# Tuning a minibinder against a Synergistaceae Hpt domain

A lone tyrosine stands among the lysines and arginines of a largely helical surface on the Hpt domain-containing protein of a Synergistaceae bacterium. This surface, which also offers a phenylalanine, an isoleucine and a few acidic side chains, is the site addressed here by a 93-residue minibinder.

Target sequence: MININDLKKFGIDVEEVTRQHKGNYEVFLNSLADFAEDKNYEQMLAFLSSNDYKSAFTHAITLKRVSGRLNFSDLYNNLRILTDLLRSCEPVNTSEIVALLKKDYAKILEAINYIK

Starting binder: SLSRDEAVRILRDVKKEALKELSLTAKEIADVFRDLGYEVDEETLLELIVSILRSAGYTDPEIISDRADELLYFLRHNPEAARFFARLVEELQ

Predicted complex (target, then binder):
Amino acid sequence: MININDLKKFGIDVEEVTRQHKGNYEVFLNSLADFAEDKNYEQMLAFLSSNDYKSAFTHAITLKRVSGRLNFSDLYNNLRILTDLLRSCEPVNTSEIVALLKKDYAKILEAINYIK
Amino acid sequence: SLSRDEAVRILRDVKKEALKELSLTAKEIADVFRDLGYEVDEETLLELIVSILRSAGYTDPEIISDRADELLYFLRHNPEAARFFARLVEELQ
Repeated sequence: MININDLKKFGIDVEEVTRQHKGNYEVFLNSLADFAEDKNYEQMLAFLSSNDYKSAFTHAITLKRVSGRLNFSDLYNNLRILTDLLRSCEPVNTSEIVALLKKDYAKILEAINYIK
Repeated sequence: SLSRDEAVRILRDVKKEALKELSLTAKEIADVFRDLGYEVDEETLLELIVSILRSAGYTDPEIISDRADELLYFLRHNPEAARFFARLVEELQ
């Protein structure tokens, strides 16, 4: 049985998960597992590397929306920073924030593996 | 090799999708208010959100939709702020 509080170390706001789901975590855990199929992170990085900042921005805001809805608070907060940088769709240095995002995303993948 | 006509069509589709997301976000914000005990008109709320964001300088529908989604996240995670905004919207109705 998964103790939902064990997910806090992966950058998930477990207090808000508990409030939203009123202690019934099945829907949340299914959504977390399904997040493994989300392609926006990979697409965002690919478009950044090819200097397609408009496409990168579109995938970044989609990933941010999903992250916010699933209460991935660490990933969400750093995506907010990235999307602010990309909002003009002009060239910008994203290497520092992308490094932080990669750590946040890896923690979510660890959470998905933990609940299997 | 993207033609001008293909580019225009893609931009129109992006705007259409952003407007759909904005309406859904306003509905979800109204749901946050309803869970706190405040009944608000969804159309009034949508118009207010758009008006505030446009007065802040945002004119692109995709950006407006994105900022509205950030507001939803903020209100969900800050119940006292959500109560304050709900009372203001209720009084404007």

All structures and binding effects described here come from computation, and none has been measured. Each trial makes one mutation in the template, meaning the best binder so far, and is judged against that template.

## Trial 1: Ile63 to Val

Ile63, in the binder's third helix, rests against target Phe57 and Arg87. In the Val63 variant, the predicted interaction with the target is strengthened, and this becomes the template. Valine keeps the same partners, while binder Asp60 gains a salt bridge with target Lys54. The smaller branched side chain may let this end of the helix settle more comfortably.

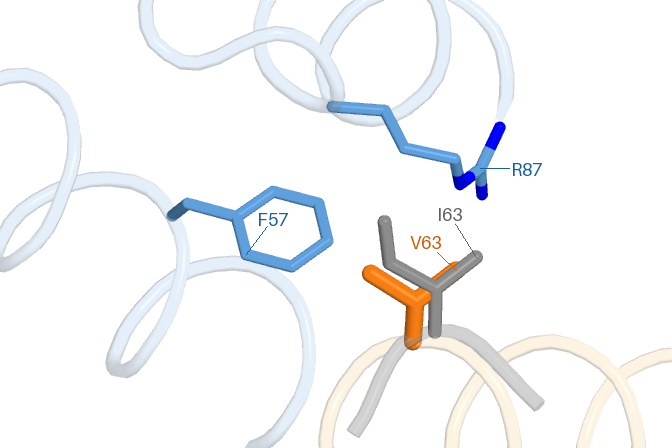
Binder Ile63 to Val beside target Phe57 and Arg87, with the old side chain gray, the new one orange and target residues blue. Throughout, dashed lines are the polar contacts of just the one model drawn; the description keeps to bonds found in a majority of the models.

## Trial 2: Glu21 to Asp

Glu21, in the binder's first helix, lies against target Arg65 and forms a salt bridge with it. The Asp21 mutation severely compromises predicted affinity and is discarded. Aspartate retains those contacts, so the local chemistry does not explain the result. The losses lie elsewhere: binder Asp60 parts from target Lys54, and binder Val63 from target Phe57 and Arg87.

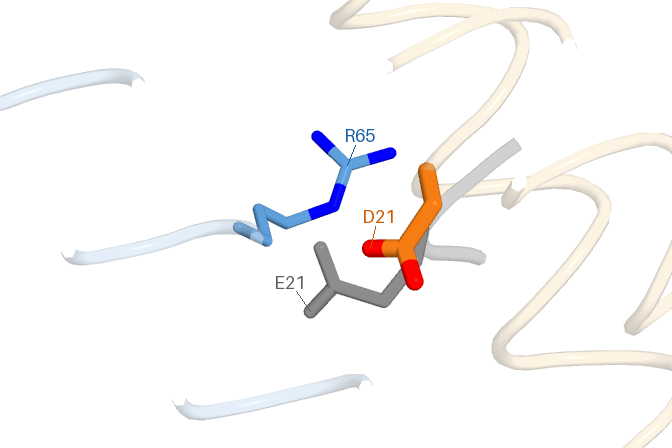
Binder Glu21 to Asp, shown with target Arg65.

## Trial 3: Arg76 to Glu

Binder Arg76, in the third helix, makes a backbone hydrogen bond to target Arg19 and sits near the like charge of target Arg69. Calculations indicate that Glu76 strongly disfavors complex formation, so arginine stays. Glutamate only grazes target Glu16, Arg19 and Gln20, and binder Asp60, Glu62 and Val63 each lose a contact. Removing an apparent repulsion seems to bring no useful pairing in exchange.

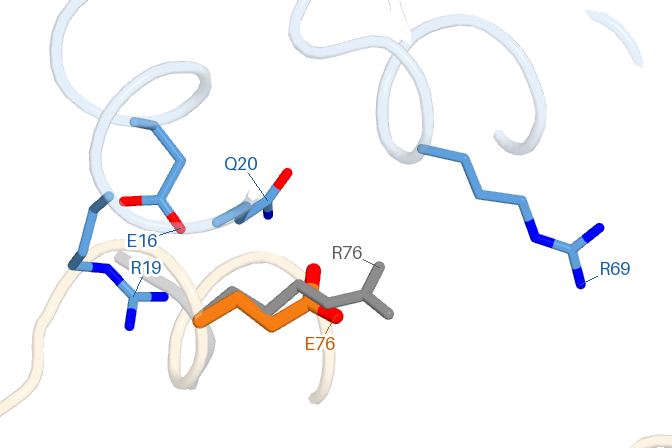
Binder Arg76 to Glu, shown with target Glu16, Arg19, Gln20 and Arg69.

## Trial 4: Tyr73 to Arg

Binder Tyr73 extends from the third helix onto target Gly68 and Tyr76. If the binder is given Arg73, it will likely bind much worse, and the template is unchanged. The modelled placement is too uncertain for new contacts to be read. Glycine leaves room for a flat ring on a helix surface, and a flexible, charged arginine is probably a poor replacement there.

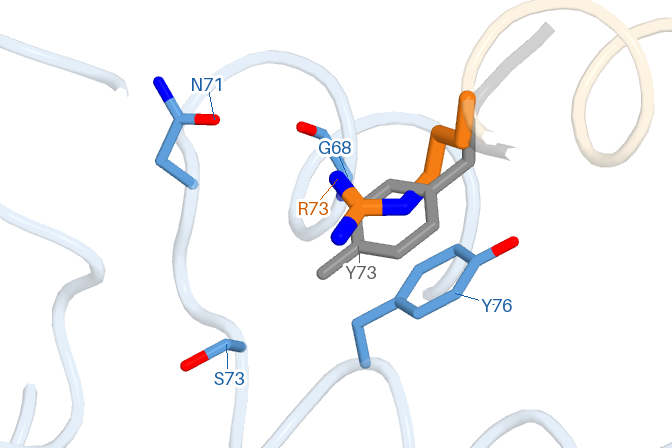
Binder Tyr73 to Arg, shown with target Gly68, Asn71, Ser73 and Tyr76.

## Trial 5: Asp66 to Tyr

Asp66, in the binder's third helix, touches target Ile61 and forms salt bridges with target Lys64 and Arg87. The Tyr66 mutant is expected to bind far less avidly than the template and is dropped. The ring meets target Phe57 and Ile61, but the salt bridges vanish, as do those from binder Asp60 and Glu62 to target Lys54. New polar contacts from binder Asp35 and His77 apparently cannot replace the lost charge pairing.

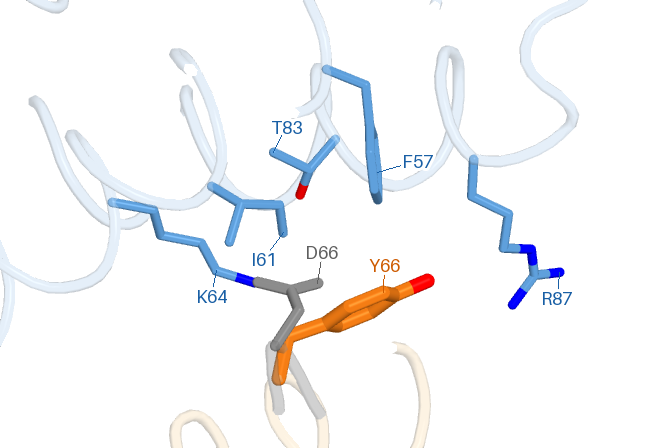
Binder Asp66 to Tyr, shown with target Phe57, Ile61, Lys64, Thr83 and Arg87.

## Trial 6: Glu28 to Asp

Glu28 reaches from the binder's first helix to form a salt bridge with target Arg69. In the Asp28 variant, the modelled interaction is weakened, so glutamate remains. Aspartate finds no lasting partner, and the bridge from binder Asp60 to target Lys54 also disappears. Being one methylene shorter may make the reach harder in this particular template.

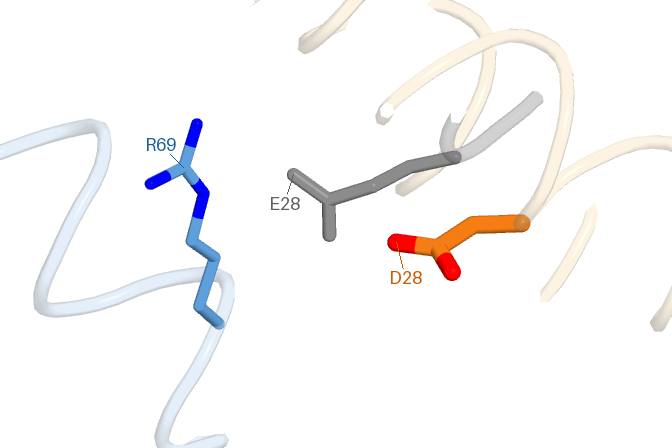
Binder Glu28 to Asp, shown with target Arg69.

## Trial 7: His77 to Arg

His77, in the binder's third helix, leans against target Glu16. The Arg77 mutation boosts predicted affinity and joins Val63 in the template. Arginine forms a salt bridge with target Asp13 and a hydrogen bond with target Asn71, both in loops. Its length and dependable positive charge probably suit this acidic edge of the site better than the shorter, mostly neutral histidine.

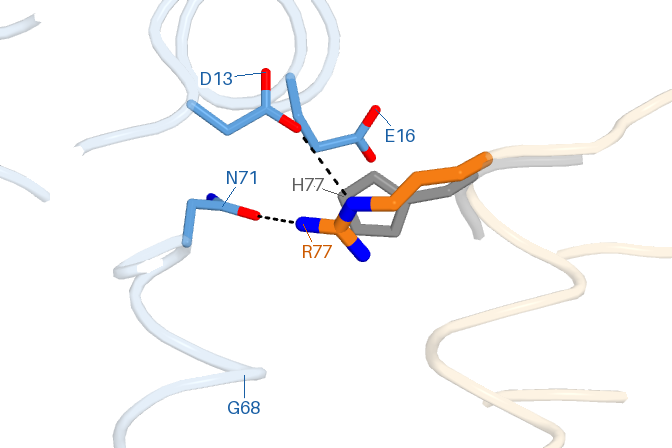
Binder His77 to Arg, shown with target Asp13, Glu16, Gly68 and Asn71.

## Trial 8: Asp69 to Leu

Binder Asp69, in the third helix, nestles against target Arg65 and forms salt bridges with it and target Arg69. By calculation, Leu69 heavily disfavors complex formation, and it is not kept. Leucine merely brushes target Arg65. Binder Glu21 and Glu62 also lose their salt bridges, although new contacts appear at binder positions 21, 73 and 76. The neighboring target arginines seem to need an acid between them.

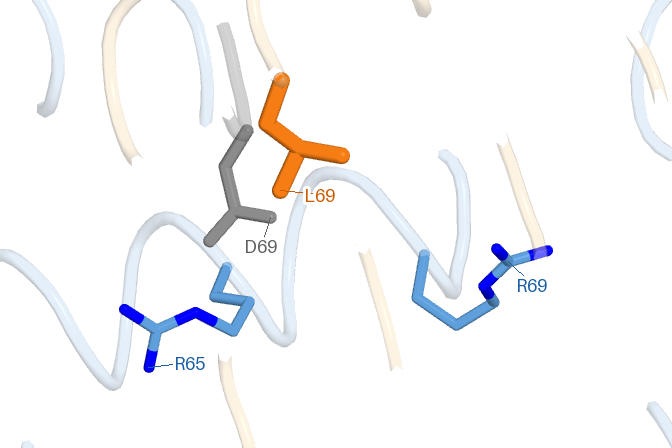
Binder Asp69 to Leu, shown with target Arg65 and Arg69.

## Trial 9: Glu28 to Asp

This mutation returns in a template that now carries Arg77, where binder Glu28 both lies along target Arg69 and pairs with its charge. Given Asp28, the binder will likely bind no differently, and the template keeps glutamate. This time aspartate holds the salt bridge. Together with trial 6, this suggests that the shorter acid can serve when it reaches its partner, but does so less reliably.

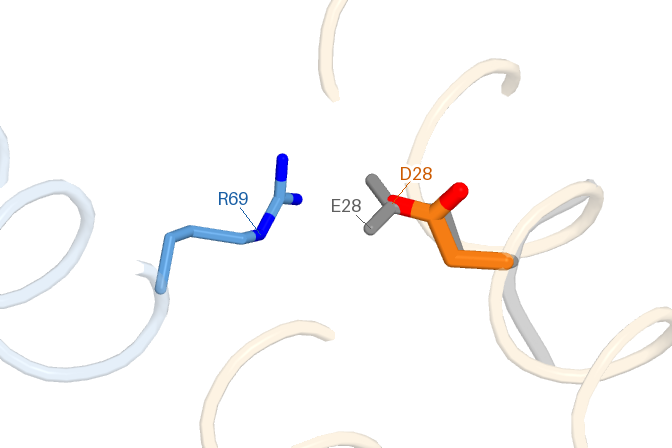
Binder Glu28 to Asp in the Arg77 template, shown with target Arg69.

## Trial 10: Tyr73 to Trp

Binder Tyr73 still covers target Gly68 and Tyr76. The Trp73 mutant is predicted to bind less avidly than the template, so tyrosine stays. Tryptophan keeps those partners and adds target Ser73, but binder Arg67 loses its close fit with target Arg87, and binder Glu70 with target Lys64. A ring appears to suit this spot better than arginine does, though the larger one may nudge the helix out of place.

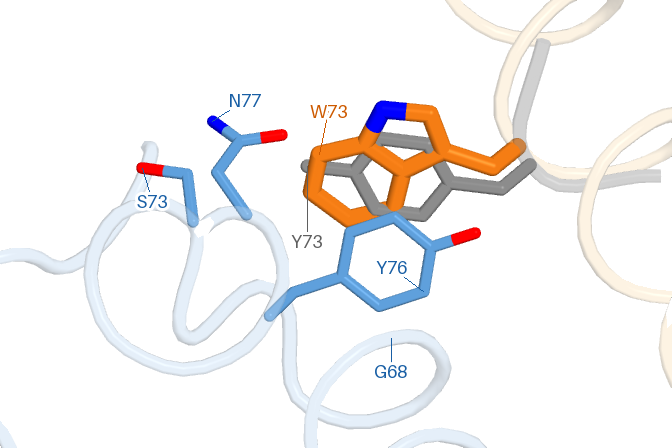
Binder Tyr73 to Trp, shown with target Gly68, Ser73, Tyr76 and Asn77.

## Trial 11: Glu21 to Pro

Binder Glu21 remains in contact with target Arg65, paired with its charge. In the Pro21 variant, the computed interaction is essentially preserved, which leaves the template as it is. Proline scarcely reaches the arginine, so this salt bridge appears dispensable. The tolerance is surprising, since proline usually strains a helix and the much milder change to aspartate fared badly.

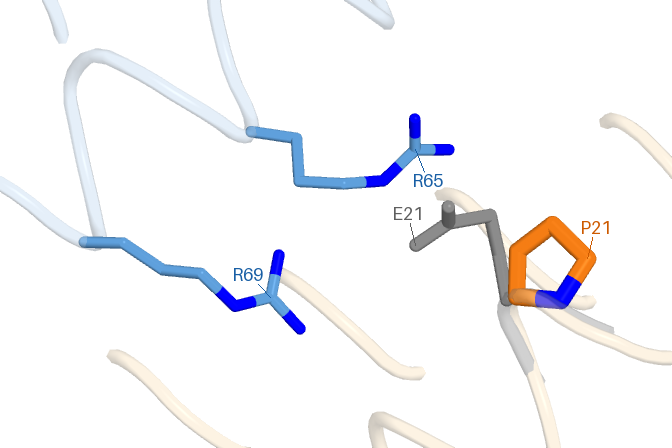
Binder Glu21 to Pro, shown with target Arg65 and Arg69.

## Trial 12: Glu70 to Asp

Glu70, in the binder's third helix, presses against target Lys64 and forms salt bridges with it and target Arg87, but also lies near the acidic target Asp84. The Asp70 mutation raises predicted affinity and joins Val63 and Arg77 in the template. Aspartate keeps the lysine bridge and gains a hydrogen bond to target Tyr76. It gives up target Arg87, against which binder Arg67 also stops resting. The new bond and the distance from target Asp84 plausibly outweigh these losses.

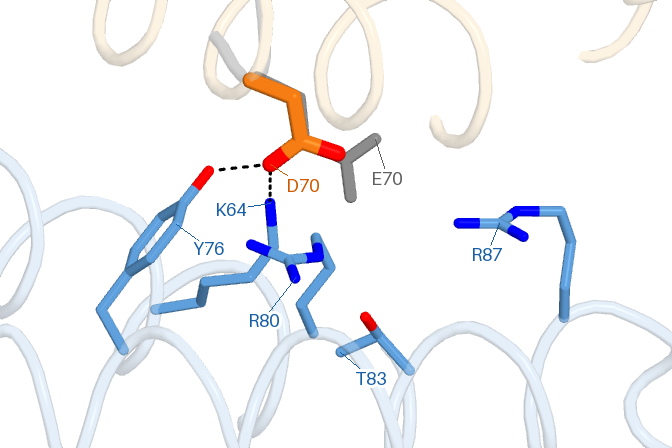
Binder Glu70 to Asp, shown with target Lys64, Tyr76, Arg80, Thr83 and Arg87.

## Trial 13: Arg67 to Lys

Binder Arg67, in the third helix, forms a salt bridge with target Asp84 while sitting near the positive target Arg87. Calculations indicate that Lys67 is neutral toward complex formation, and arginine is retained. Lysine reproduces the attraction and the repulsion, and binder Asp66 adds a backbone hydrogen bond to target Lys64. Either basic side chain seems adequate here.

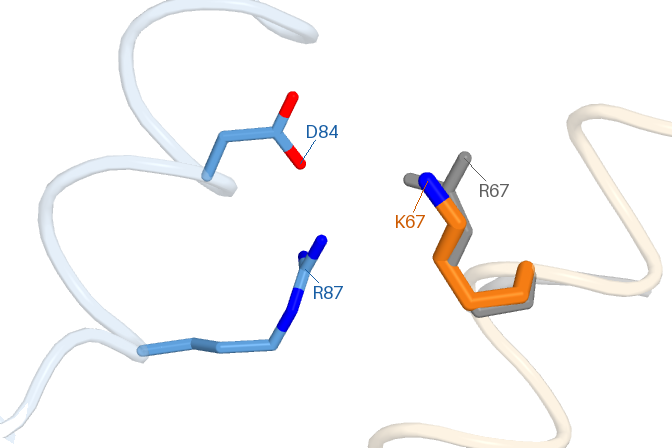
Binder Arg67 to Lys, shown with target Asp84 and Arg87.

## Trial 14: Arg77 to His

Binder Arg77 holds target Asp13 through a salt bridge and target Asn71 through a hydrogen bond. If histidine is restored, the binder will likely bind much worse, so Arg77 stays. Histidine makes only glancing contact with target Asp13 and no bond to target Asn71. The reversal agrees with trial 7 and supports the inference that reach and charge matter at this position.

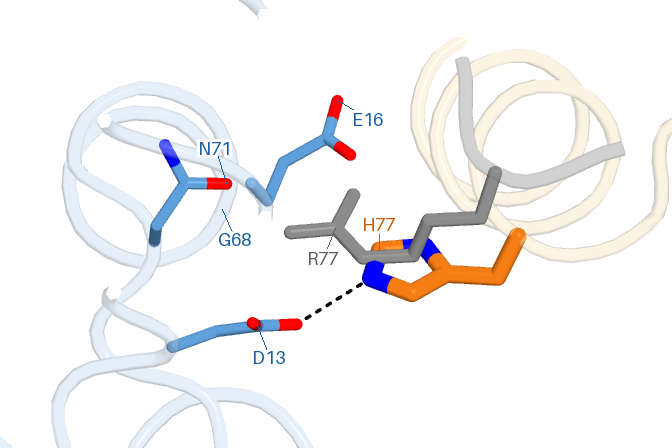
Binder Arg77 to His, shown with target Asp13, Glu16, Gly68 and Asn71.

## Trial 15: Asp66 to Leu

Binder Asp66 continues to touch target Ile61 and to bridge target Lys64 and Arg87. The Leu66 mutant is expected to bind far less avidly than the template and is set aside. Leucine fits against target Ile61, Lys64 and Thr83 but cannot form salt bridges, and binder Glu62 loses its hydrogen bond to target Thr58. As with tyrosine, nonpolar contact seems a poor trade for the negative charge.

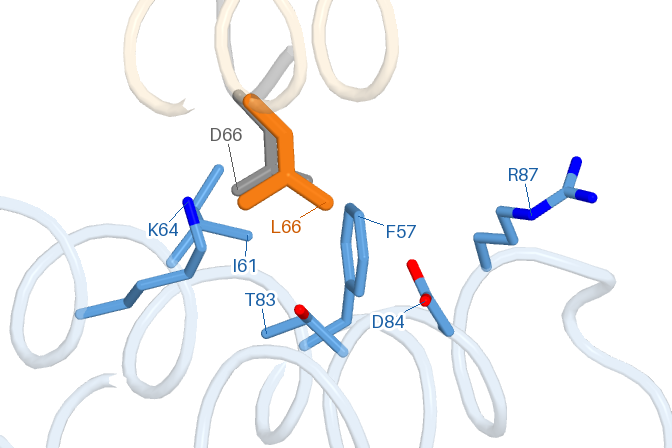
Binder Asp66 to Leu, shown with target Phe57, Ile61, Lys64, Thr83, Asp84 and Arg87.

## Trial 16: Asp60 to Tyr

Asp60 lies in the binder loop before the third helix and, in this template, only skims target Lys54. In the Tyr60 variant, the predicted interaction is weakened, so aspartate remains. Tyrosine makes no persistent contact, and binder Glu62 loses its hold on target Thr58 and Ile61. Aspartate often stabilizes the start of a helix, so its role may be to position that neighbor.

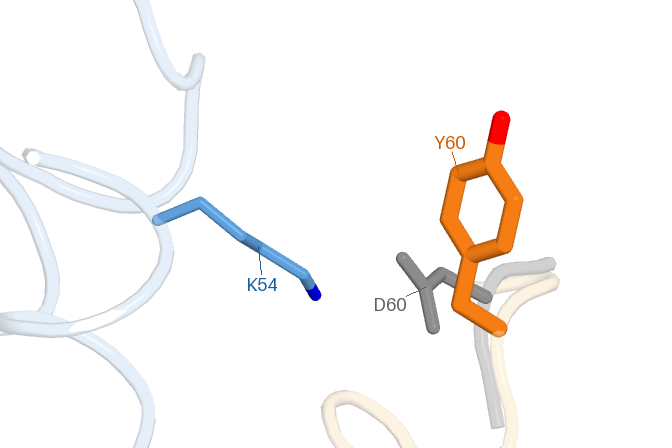
Binder Asp60 to Tyr, shown with target Lys54.

## Trial 17: Glu21 to Tyr

Binder Glu21 again starts out against target Arg65, joined to it by a salt bridge. The Tyr21 mutation spares predicted affinity without improving it, and the template is unchanged. The ring lies against the arginine, which also gains a hydrogen bond from binder Ser65. Like proline, tyrosine suggests that no charge is required here, leaving the aspartate result unexplained.

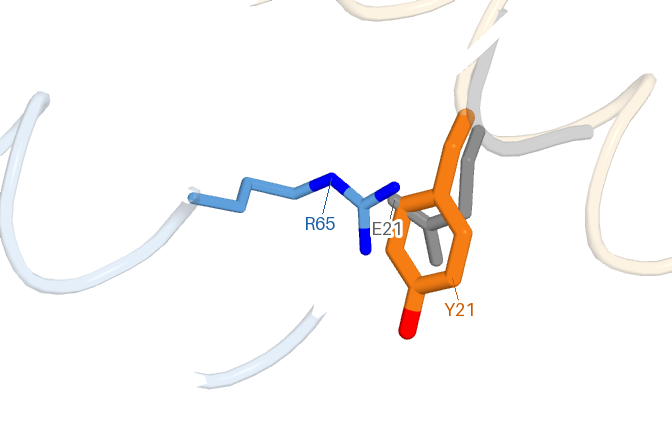
Binder Glu21 to Tyr, shown with target Arg65.

## Trial 18: Leu72 to Pro

Leu72, within the binder's third helix, rests against target Arg69. Calculations indicate that Pro72 sharply disfavors complex formation, so leucine stays. Proline has no stable target contact, binder Thr25 loses its hydrogen bond to target Arg69, and binder Glu62 slips from target Thr58 and Ile61. Lacking a backbone amide hydrogen, proline probably distorts the helix that carries most of the interface.

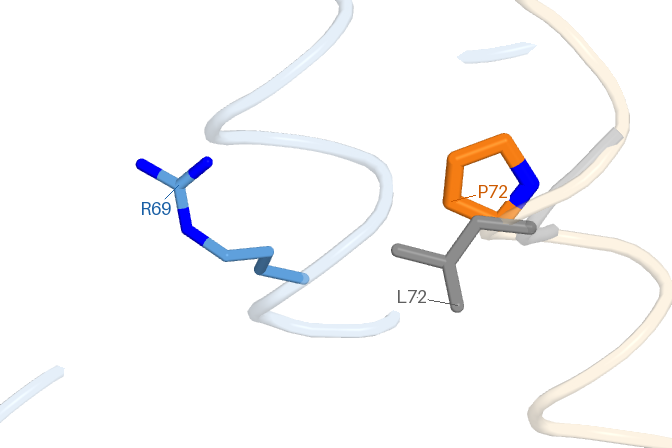
Binder Leu72 to Pro, shown with target Arg69.

## Trial 19: Leu36 to Phe

Leu36, in the binder's first helix, has no sustained contact with the target. Given Phe36, the binder will likely bind just as before, and the mutation is not carried forward. Phenylalanine also stays clear of the target, so exchanging one hydrophobic residue for another here probably has little bearing on the interface.

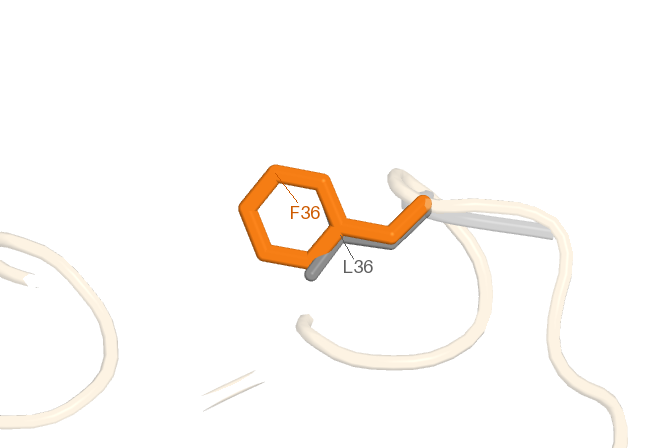
Binder Leu36 to Phe, with no target residue close enough to be drawn.

## The resulting design

The best design is the template from trial 12, which carries Ile63 to Val, Glu70 to Asp and His77 to Arg. It is predicted to bind far better than the starting binder, and its interface is modelled with confidence.

Final binder: SLSRDEAVRILRDVKKEALKELSLTAKEIADVFRDLGYEVDEETLLELIVSILRSAGYTDPEVISDRADDLLYFLRRNPEAARFFARLVEELQ

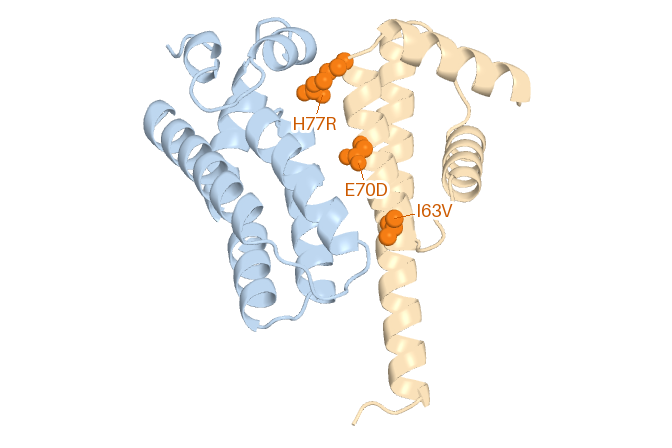
The whole final complex, with the target pale blue, the binder pale orange and the side chains that differ from the start as orange spheres.

## What this target wants from a binder

The predictions favor an unbroken helix that presents acids to the target's basic surface. Binder Asp66 pairs with target Lys64 and Arg87, and binder Asp69 with target Arg65 and Arg69. At binder position 70, aspartate is preferred to glutamate, linking target Lys64 and Tyr76. Binder Glu62 engages target Lys54 and Thr58, contacts that often fade in poorer variants, though it was never mutated itself.

Beside these acids, the models favor a compact valine at binder position 63 against target Phe57, and tyrosine at binder position 73 over target Gly68 and Tyr76. Positive charge belongs where the target is acidic: arginine at binder position 77 for target Asp13, and arginine or lysine at binder position 67 for target Asp84. The first helix lends support, with binder Glu28 the safer acid for target Arg69, while binder positions 21 and 36 offer no gain from the residues tried.

Within the binder, the predictions argue against hydrophobic replacements for Asp66 or Asp69, arginine or tryptophan at 73, histidine at 77, proline at 72, tyrosine at 60 and aspartate at 21. They also favor Arg76 over glutamate despite its positive neighbor, a reminder that each mutation must be judged by what happens across the whole interface.